Researcher: A lone phenylalanine sits among the aliphatic side chains of a mostly helical site on our target, a STAS domain-containing protein from an unclassified Streptomyces.

The target sequence is: MSHHEPRRDDASPLPVLAPAGDLDHDSLDPWRTAIDDAVTTHGGLVLDAGGITFADSAFLQVVIATHHAADLRIAALPPGVRRLFAVVGVDTFLNLYATVDDALAAPPSA

The starting binder, a nanobody, is: QVQLVESGGGSVQPGESLRLSCQASGRNVLILTAAWYRQAPGKQRELVARIDLAGRTEYGDSAWGRFTISRDNTRNTVYLQMTSLNVEDTAVYYCNGRILRFGPDLEIDDYWGRGTQVTVSS

The two are predicted to dock like this:
């Protein structure tokens, strides 16, 4: 009756979203939809940040809100975005990873 | 121009509840840390509650487990849920925020709201 065999019960792999370019108020809408889908369907996601060139308060608000609502993992932060995160202080609590593979391999948060 | 705008104050009877709101207005801003302070007549302004970006909270003695601070980052809004109010809670309640502004440079400054009156009387 139970079908949760450890080997076959994929801890559902988190979807990977890889936005690119500037992430700001004007460019975030399709991205918000994809995040909402990932949160609803999988309880979280990996954000591949490697292609992001600029981020503003809209992006920060989305990642902070998503972090509090779901299992958000952020990988491959470019130097400029990493500096923004450090200035704001979100790097002290967001789940940051050097690579997408590292983020996917991490255990689920409790 | 950034402003903190409080709402939700008013007059209530002892034992009742109020929810205060504080919203940061302005383009391209983020509240980093927010707090509620209060000042009763003849007393010094005192911390009621504080919340940071991580959601970590701190409460002053006056809150006594009766008040809850929370935030909605998508609306740049901070709340104070006050329950079991008594006459000693009568005060002007002020929102305080450390706010990041995106402009030609990143700027971080402190802001104060104008306050909202809470009056508890029978």
């Amino acid at each position: 009756m139970s079908h949760h065999e450890p080997r076959r019960d994929d801890a559902s792999p988190l979807p990977v979203l890889a936005p690119a370019g500037d992430l700001d108020h004007d460019s975030l809408d399709p991205w918000r939809t994809a995040i909402d889908d990932a949160v609803t369907t999988h309880g979280g996601l990996v954000l591949d940040a490697g292609g992001i060139t600029f981020a503003d308060s809209a992006f920060l608000q989305v990642v902070i809100a998503t972090h509090h609502a779901a299992d958000l993992r952020i990988a491959a932060l470019p130097p400029g975005v990493r500096r923004l995160f450090a200035v704001v202080g979100v790097d002290t609590f967001l789940n940051l990873y050097a690579t997408v593979d590292d983020a996917l391999a991490a255990p689920p948060s409790a | 121009q950034v402003q903190l705008v409080e709402s939700g104050g008013g007059s209530v009877q002892p034992g009742e509840s109020l929810r205060l709101s504080c919203q940061a207005s302005g383009r391209n801003v983020l509240i980093l840390t927010a707090a509620w302070y209060r000042q009763a007549p003849g007393k010094q302004r005192e911390l009621v509650a504080r919340i940071d970006l991580a959601g970590r909270t701190e409460y002053g003695d006056s809150a006594w487990g009766r008040f809850t601070i929370s935030r909605d980052n998508t609306r740049n809004t901070v709340y104070l849920q006050m329950t079991s109010l008594n006459v000693e809670d009568t005060a002007v309640y002020y929102c305080n925020g450390r706010i990041l502004r995106f402009g030609p440079d990143l700027e971080i400054d402190d802001y104060w709201g104008r306050g909202t009156q809470v009056t508890v009387s029978s």

How do they meet?

Modeller: All structures and outcomes here are computed predictions rather than measurements. Numbering is sequential along each chain, not by an antibody scheme.

In the binder's CDR1, N28 hydrogen-bonds to target S57, the V29 backbone bonds to target Q61, and L30 rests against target L60 and I64. In CDR2, L53 contacts target I64 and F93 and makes a backbone hydrogen bond to target H68, while A54 also meets F93. In CDR3, F102 lies across target D56, S57, L60 and L84, and L106 adds to the contact with L84.

Researcher: Trial 1 combines L30M and F102Y. What happens?

Modeller: The pair scores far below the starting design. No reliable pose emerges, so the fate of either residue's contacts is unknown. Methionine is more flexible than leucine, and tyrosine adds a hydroxyl that may be costly to bury, but this trial cannot separate their effects.

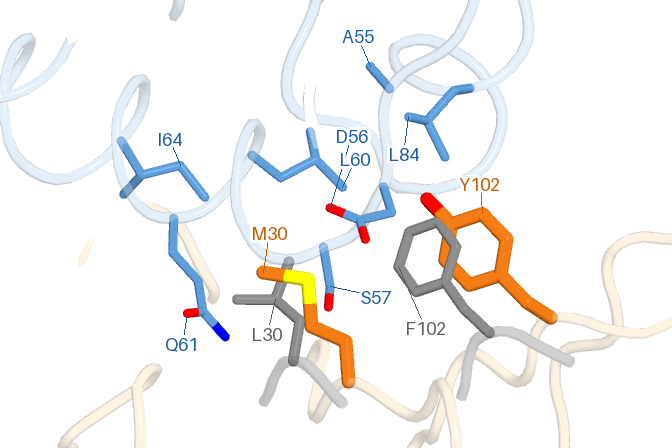
L30M and F102Y near target D56, L60, I64 and L84, with old side chains gray, new ones orange and target residues blue. These views use one predicted model apiece and draw its polar contacts as dashes; the text follows the consensus of the predictions, so the two can differ.

Researcher: What about L30F alone in trial 2?

Modeller: It is predicted to weaken binding. The ring keeps target L60 and I64 and adds S57 and Q61, while binder L32 and L53 pick up target V88. However, binder N28 loses its packing against target D56 and its hydrogen bonds to S57. The extra bulk may displace that polar anchor.

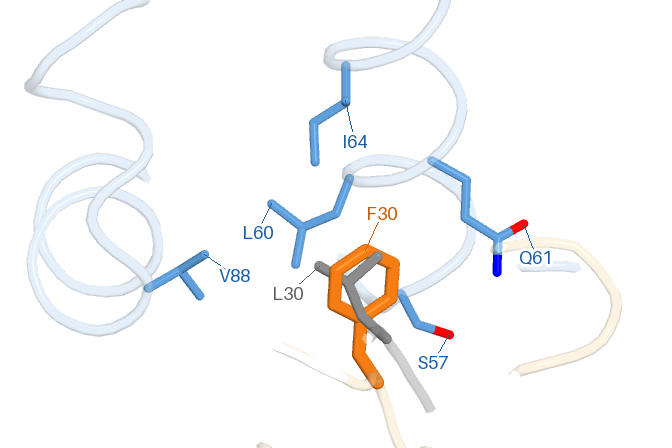
L30F with target S57, L60, Q61 and I64.

Researcher: Trial 3 is F102M, in CDR3.

Modeller: It scores about level with the start, which remains the running best. Methionine keeps target D56, S57 and L84 but gives up L60. A flexible hydrophobic chain apparently can stand in for the aromatic ring.

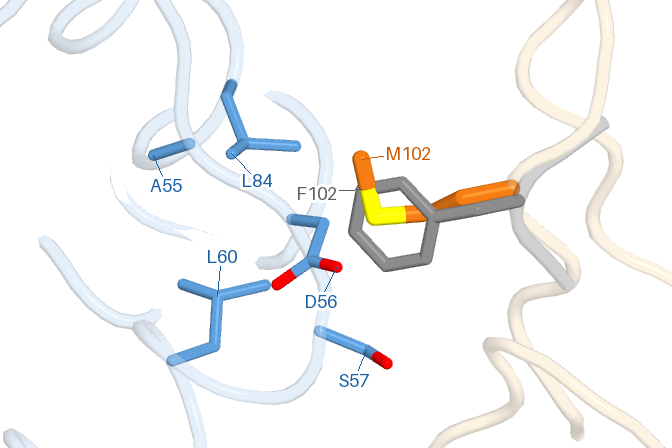
F102M with target D56, S57, L60 and L84.

Researcher: How do L30P and L106T fare in trial 4?

Modeller: They are strongly disfavored by the calculation. The leucines cover target L60, I64 and L84, whereas the variant cannot be placed with confidence. Proline restricts the backbone and threonine is shorter and more polar, so either could be responsible.

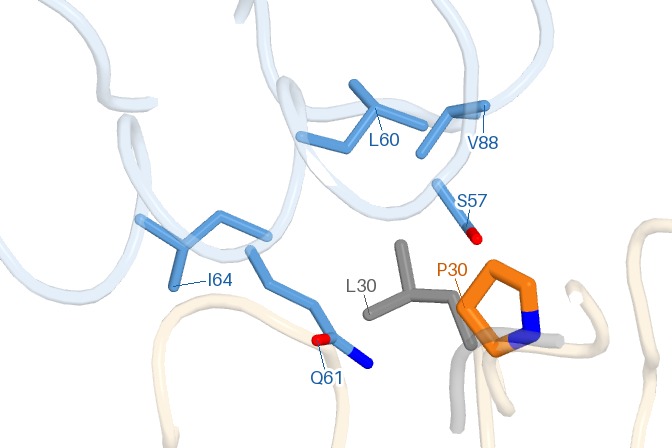
L30P with target L60, Q61 and I64.

Researcher: Trial 5 puts L53W in CDR2.

Modeller: That design is much less likely to bind, by the model. Leucine fits against target I64 and F93, but tryptophan yields no dependable complex. Its double ring may be too large for that space.

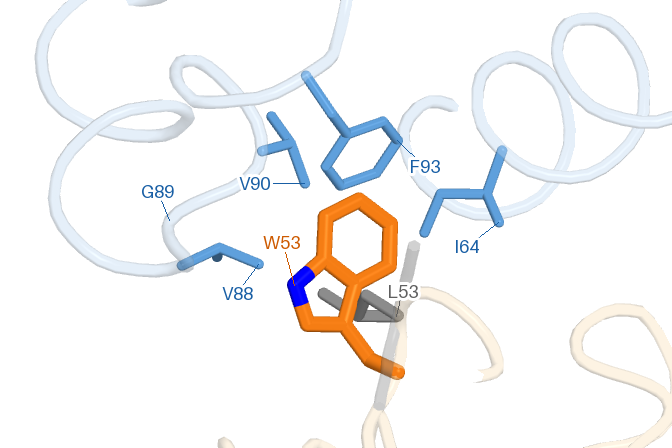
L53W with target I64, V88, V90 and F93.

Researcher: And N28F with G55R, in trial 6?

Modeller: Far inferior by the score, with no trustworthy pose. Phenylalanine cannot make asparagine's side-chain hydrogen bonds to target S57, and arginine puts a long, charged chain where glycine only grazes target H68. Neither change can be blamed individually.

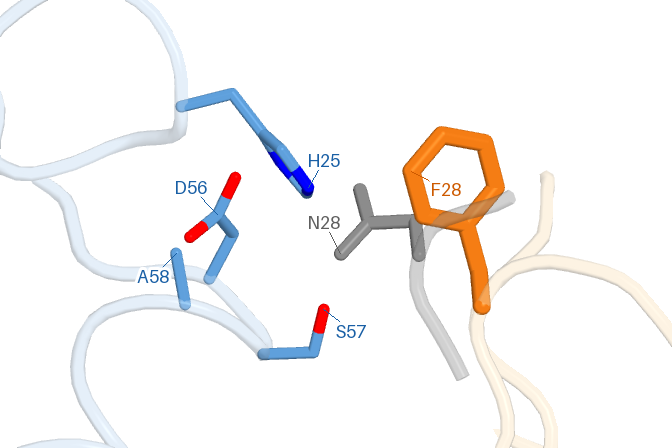
N28F with target H25, D56, S57 and A58.

Researcher: Trial 7 is G55L on its own.

Modeller: It is predicted to strengthen binding greatly, and it becomes the running best. Where glycine hardly reaches target H68, leucine extends from CDR2 and packs against it. Histidine's ring offers a flat surface for a nonpolar side chain, which plausibly explains the gain. The design advances even though binder framework residue N76 loses its hydrogen bond to target Q61.

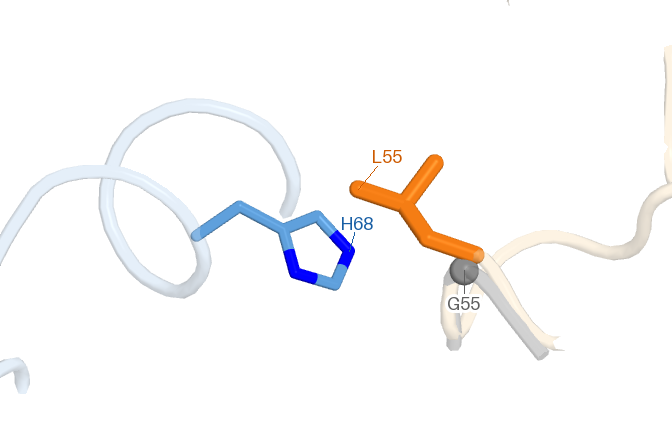
G55L with target H68.

Researcher: With L55 carried forward, what does L30M do in trial 8?

Modeller: It scores below the running best. In this background, binder L30 packs only against target L60, and methionine adds S57, Q61 and I64. Yet binder N28 loses its hydrogen bond to the target S57 backbone. As with L30F, wider contact at this position seems to come at its neighbor's expense.

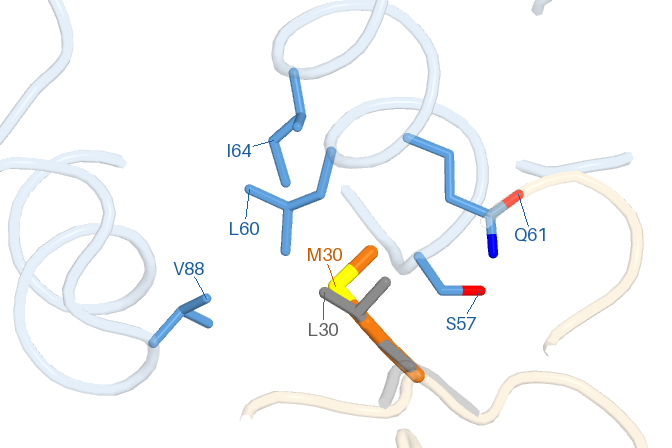
L30M with target S57, L60, Q61 and I64.

Researcher: Trial 9 pairs L53G with L100F.

Modeller: The calculation heavily disfavors the pair and settles on no clear arrangement. Glycine removes the side chain that meets target I64 and F93. Phenylalanine adds bulk in CDR3, where leucine just brushes target L60 and V88. A cavity, crowding or both could account for it.

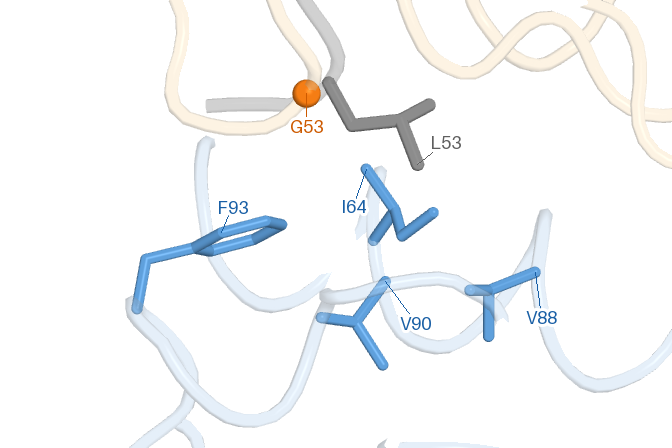
L53G with target I64, V88, V90 and F93.

Researcher: What comes of L53H and L55V in trial 10?

Modeller: They score far below the running best, and the pose is too uncertain to read contacts from. Histidine brings a rigid, polar ring to the position facing target I64 and F93, while valine may be too short to cover target H68. Both explanations are conjecture.

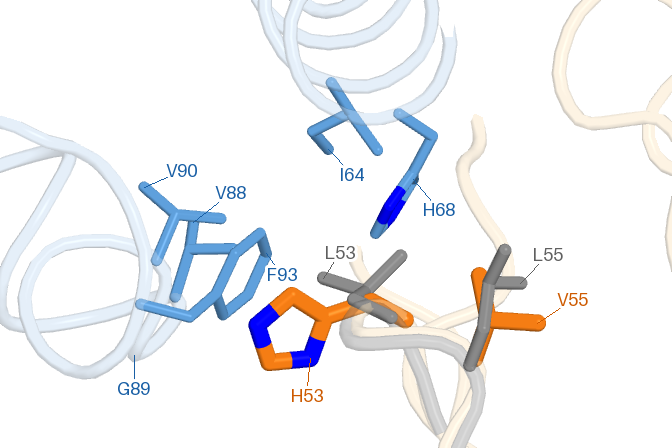
L53H and L55V laid onto the earlier design's pose, with target I64, H68 and F93.

Researcher: Trial 11 changes the residue between those two, with A54L.

Modeller: It is predicted to weaken binding sharply. Leucine touches target F93 just as alanine does, but binder L53 loses its own contact with F93, and binder N28 loses its bond to the target S57 backbone. A larger residue here may shift the whole binder out of its seat.

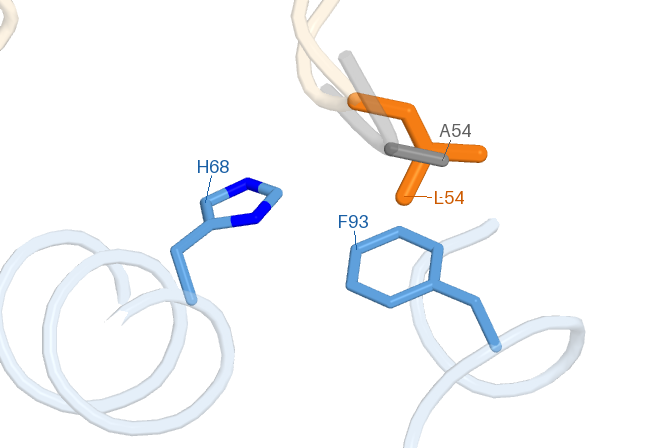
A54L with target H68 and F93.

Researcher: And L53M in trial 12?

Modeller: It is roughly equal by the score and is not carried forward. Methionine retains target I64 and F93 and the backbone bond to H68, and also reaches target V88 and V90. Binder L30 gains target Q61. These added contacts bring no clear benefit, perhaps because ordering a flexible chain has a cost.

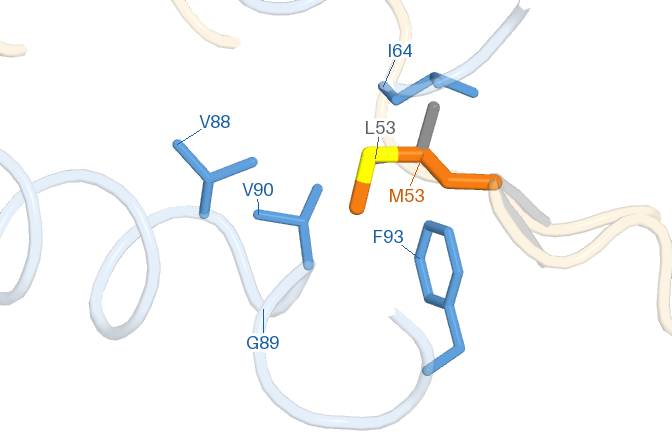
L53M with target I64, V88, V90 and F93.

Researcher: Trial 13 is L30A, back in CDR1.

Modeller: The variant is far less likely to bind, by the model. Alanine only skims target L60, which leucine packs against, and binder F102 loses L60 too. This suggests that L30 both covers that hydrophobic residue and helps seat CDR3 on it.

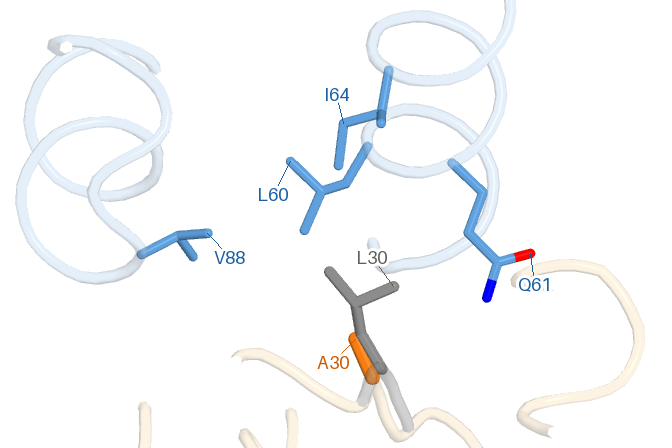
L30A with target L60, Q61, I64 and V88.

Researcher: How does L106M do in trial 14?

Modeller: The calculation has no real preference, so leucine stays. Methionine keeps target L84 and adds V87, and binder N28 gains a hydrogen bond to target D56. This CDR3 position appears to accept either hydrophobic chain.

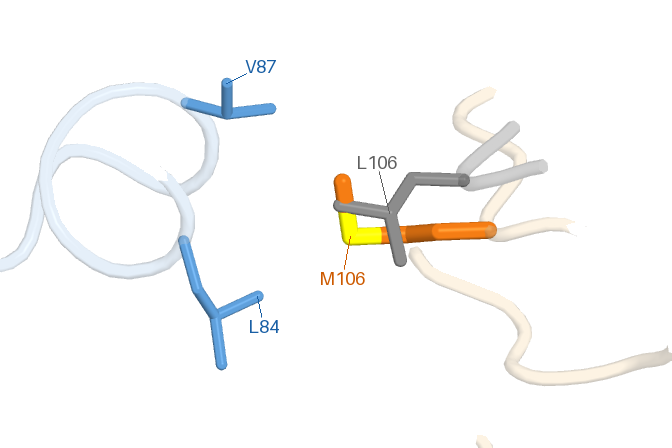
L106M with target L84 and V87.

Researcher: Trial 15 makes L100A in the same loop.

Modeller: It is superior by the score and becomes the running best. Leucine makes only glancing contact with target L60 and V88, and alanine has no persistent contact at all. Binder L106 also loses target L84. The contacts do not explain the gain, though a smaller residue might relieve strain within the loop.

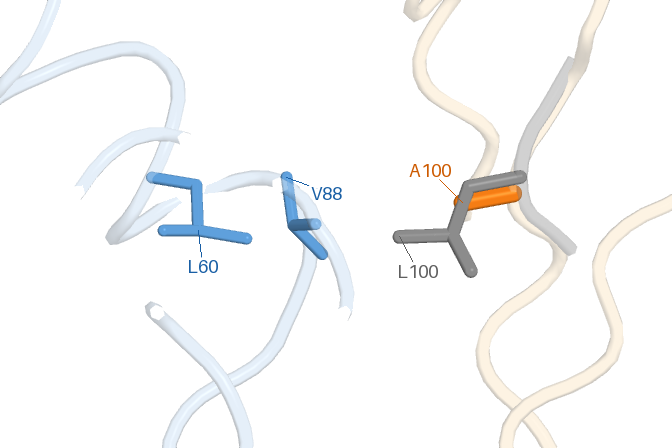
L100A with target L60 and V88.

Researcher: On the design with L55 and A100, trial 16 introduces L55S and I108V.

Modeller: Together they are predicted to weaken binding. Packing against target H68 fades to a light touch with serine, and the same happens at target V87 when the CDR3 isoleucine becomes valine. Binder L106 regains target L84, evidently without compensating. Both changes remove nonpolar surface, and either may contribute.

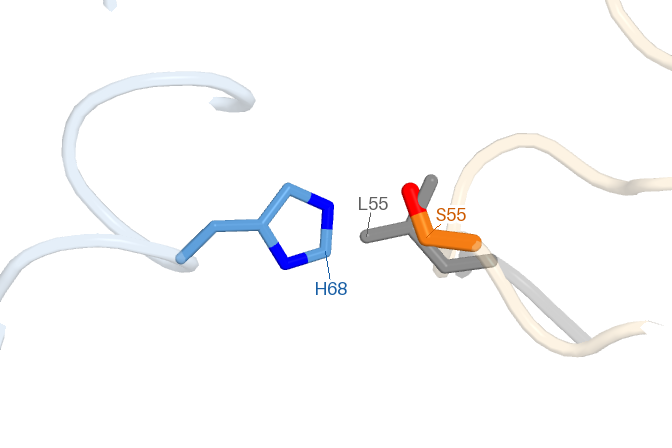
L55S with target H68.

Researcher: What about V29I with L53N in trial 17?

Modeller: The pair is favored by the calculation and becomes the running best. Binder V29 by now only grazes target S57 and Q61, whereas I29 restores the backbone hydrogen bond to Q61. Binder N53 keeps leucine's contacts with target I64 and F93 and its backbone bond to H68, perhaps because the two side chains are similar in shape. Binder L30 gains target Q61 and I64, while binder N73 loses a backbone bond to Q61. CDR1 may be better seated, but neither change can be credited alone.

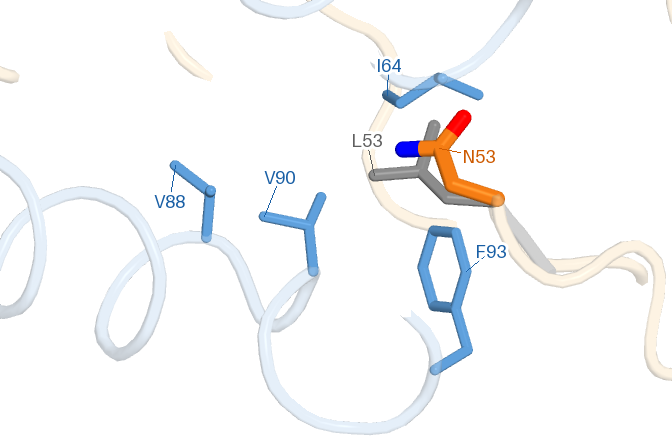
L53N with target I64, V88, V90 and F93.

Researcher: Which design is best overall?

Modeller: The one from trial 17, carrying V29I, L53N, G55L and L100A. It scores far above the start, and its interface is predicted with confidence.

Its sequence is: QVQLVESGGGSVQPGESLRLSCQASGRNILILTAAWYRQAPGKQRELVARIDNALRTEYGDSAWGRFTISRDNTRNTVYLQMTSLNVEDTAVYYCNGRIARFGPDLEIDDYWGRGTQVTVSS

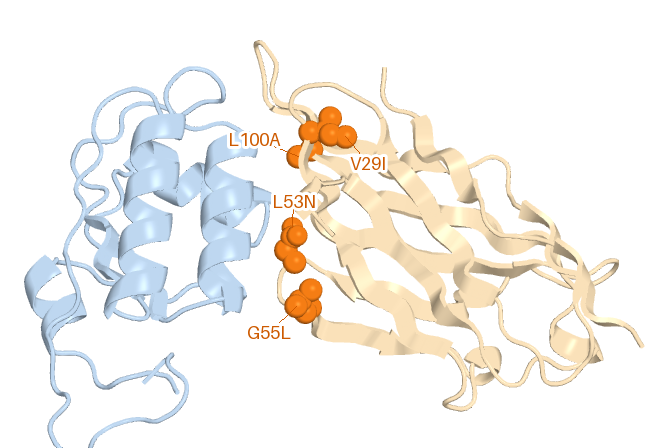
The whole final complex, with the target pale blue, the binder pale orange and side chains that differ from the start as orange spheres.

Researcher: So what does this target want from a binder?

Modeller: The predictions favor closely sized hydrophobic side chains beside a polar anchor. In CDR1, that means N28 hydrogen-bonding to target D56 and S57, the I29 backbone bonding to target Q61, and L32 against target V88. Binder position 30 prefers leucine over target L60 and I64, with alanine, methionine and phenylalanine all scoring lower.

In CDR2, they favor leucine at 55 against target H68 and a small alanine at 54 beside target F93. Position 53 suits a medium-sized chain against target I64 and F93: leucine, methionine or, alongside I29, asparagine. In CDR3, they favor phenylalanine or methionine at 102, leucine or methionine at 106 near target L84 and V87, and alanine over leucine at 100.

They argue against tryptophan at 53, bulk at 54, shortening 55 and 108 together, and any added packing that costs binder N28 its hydrogen bonds.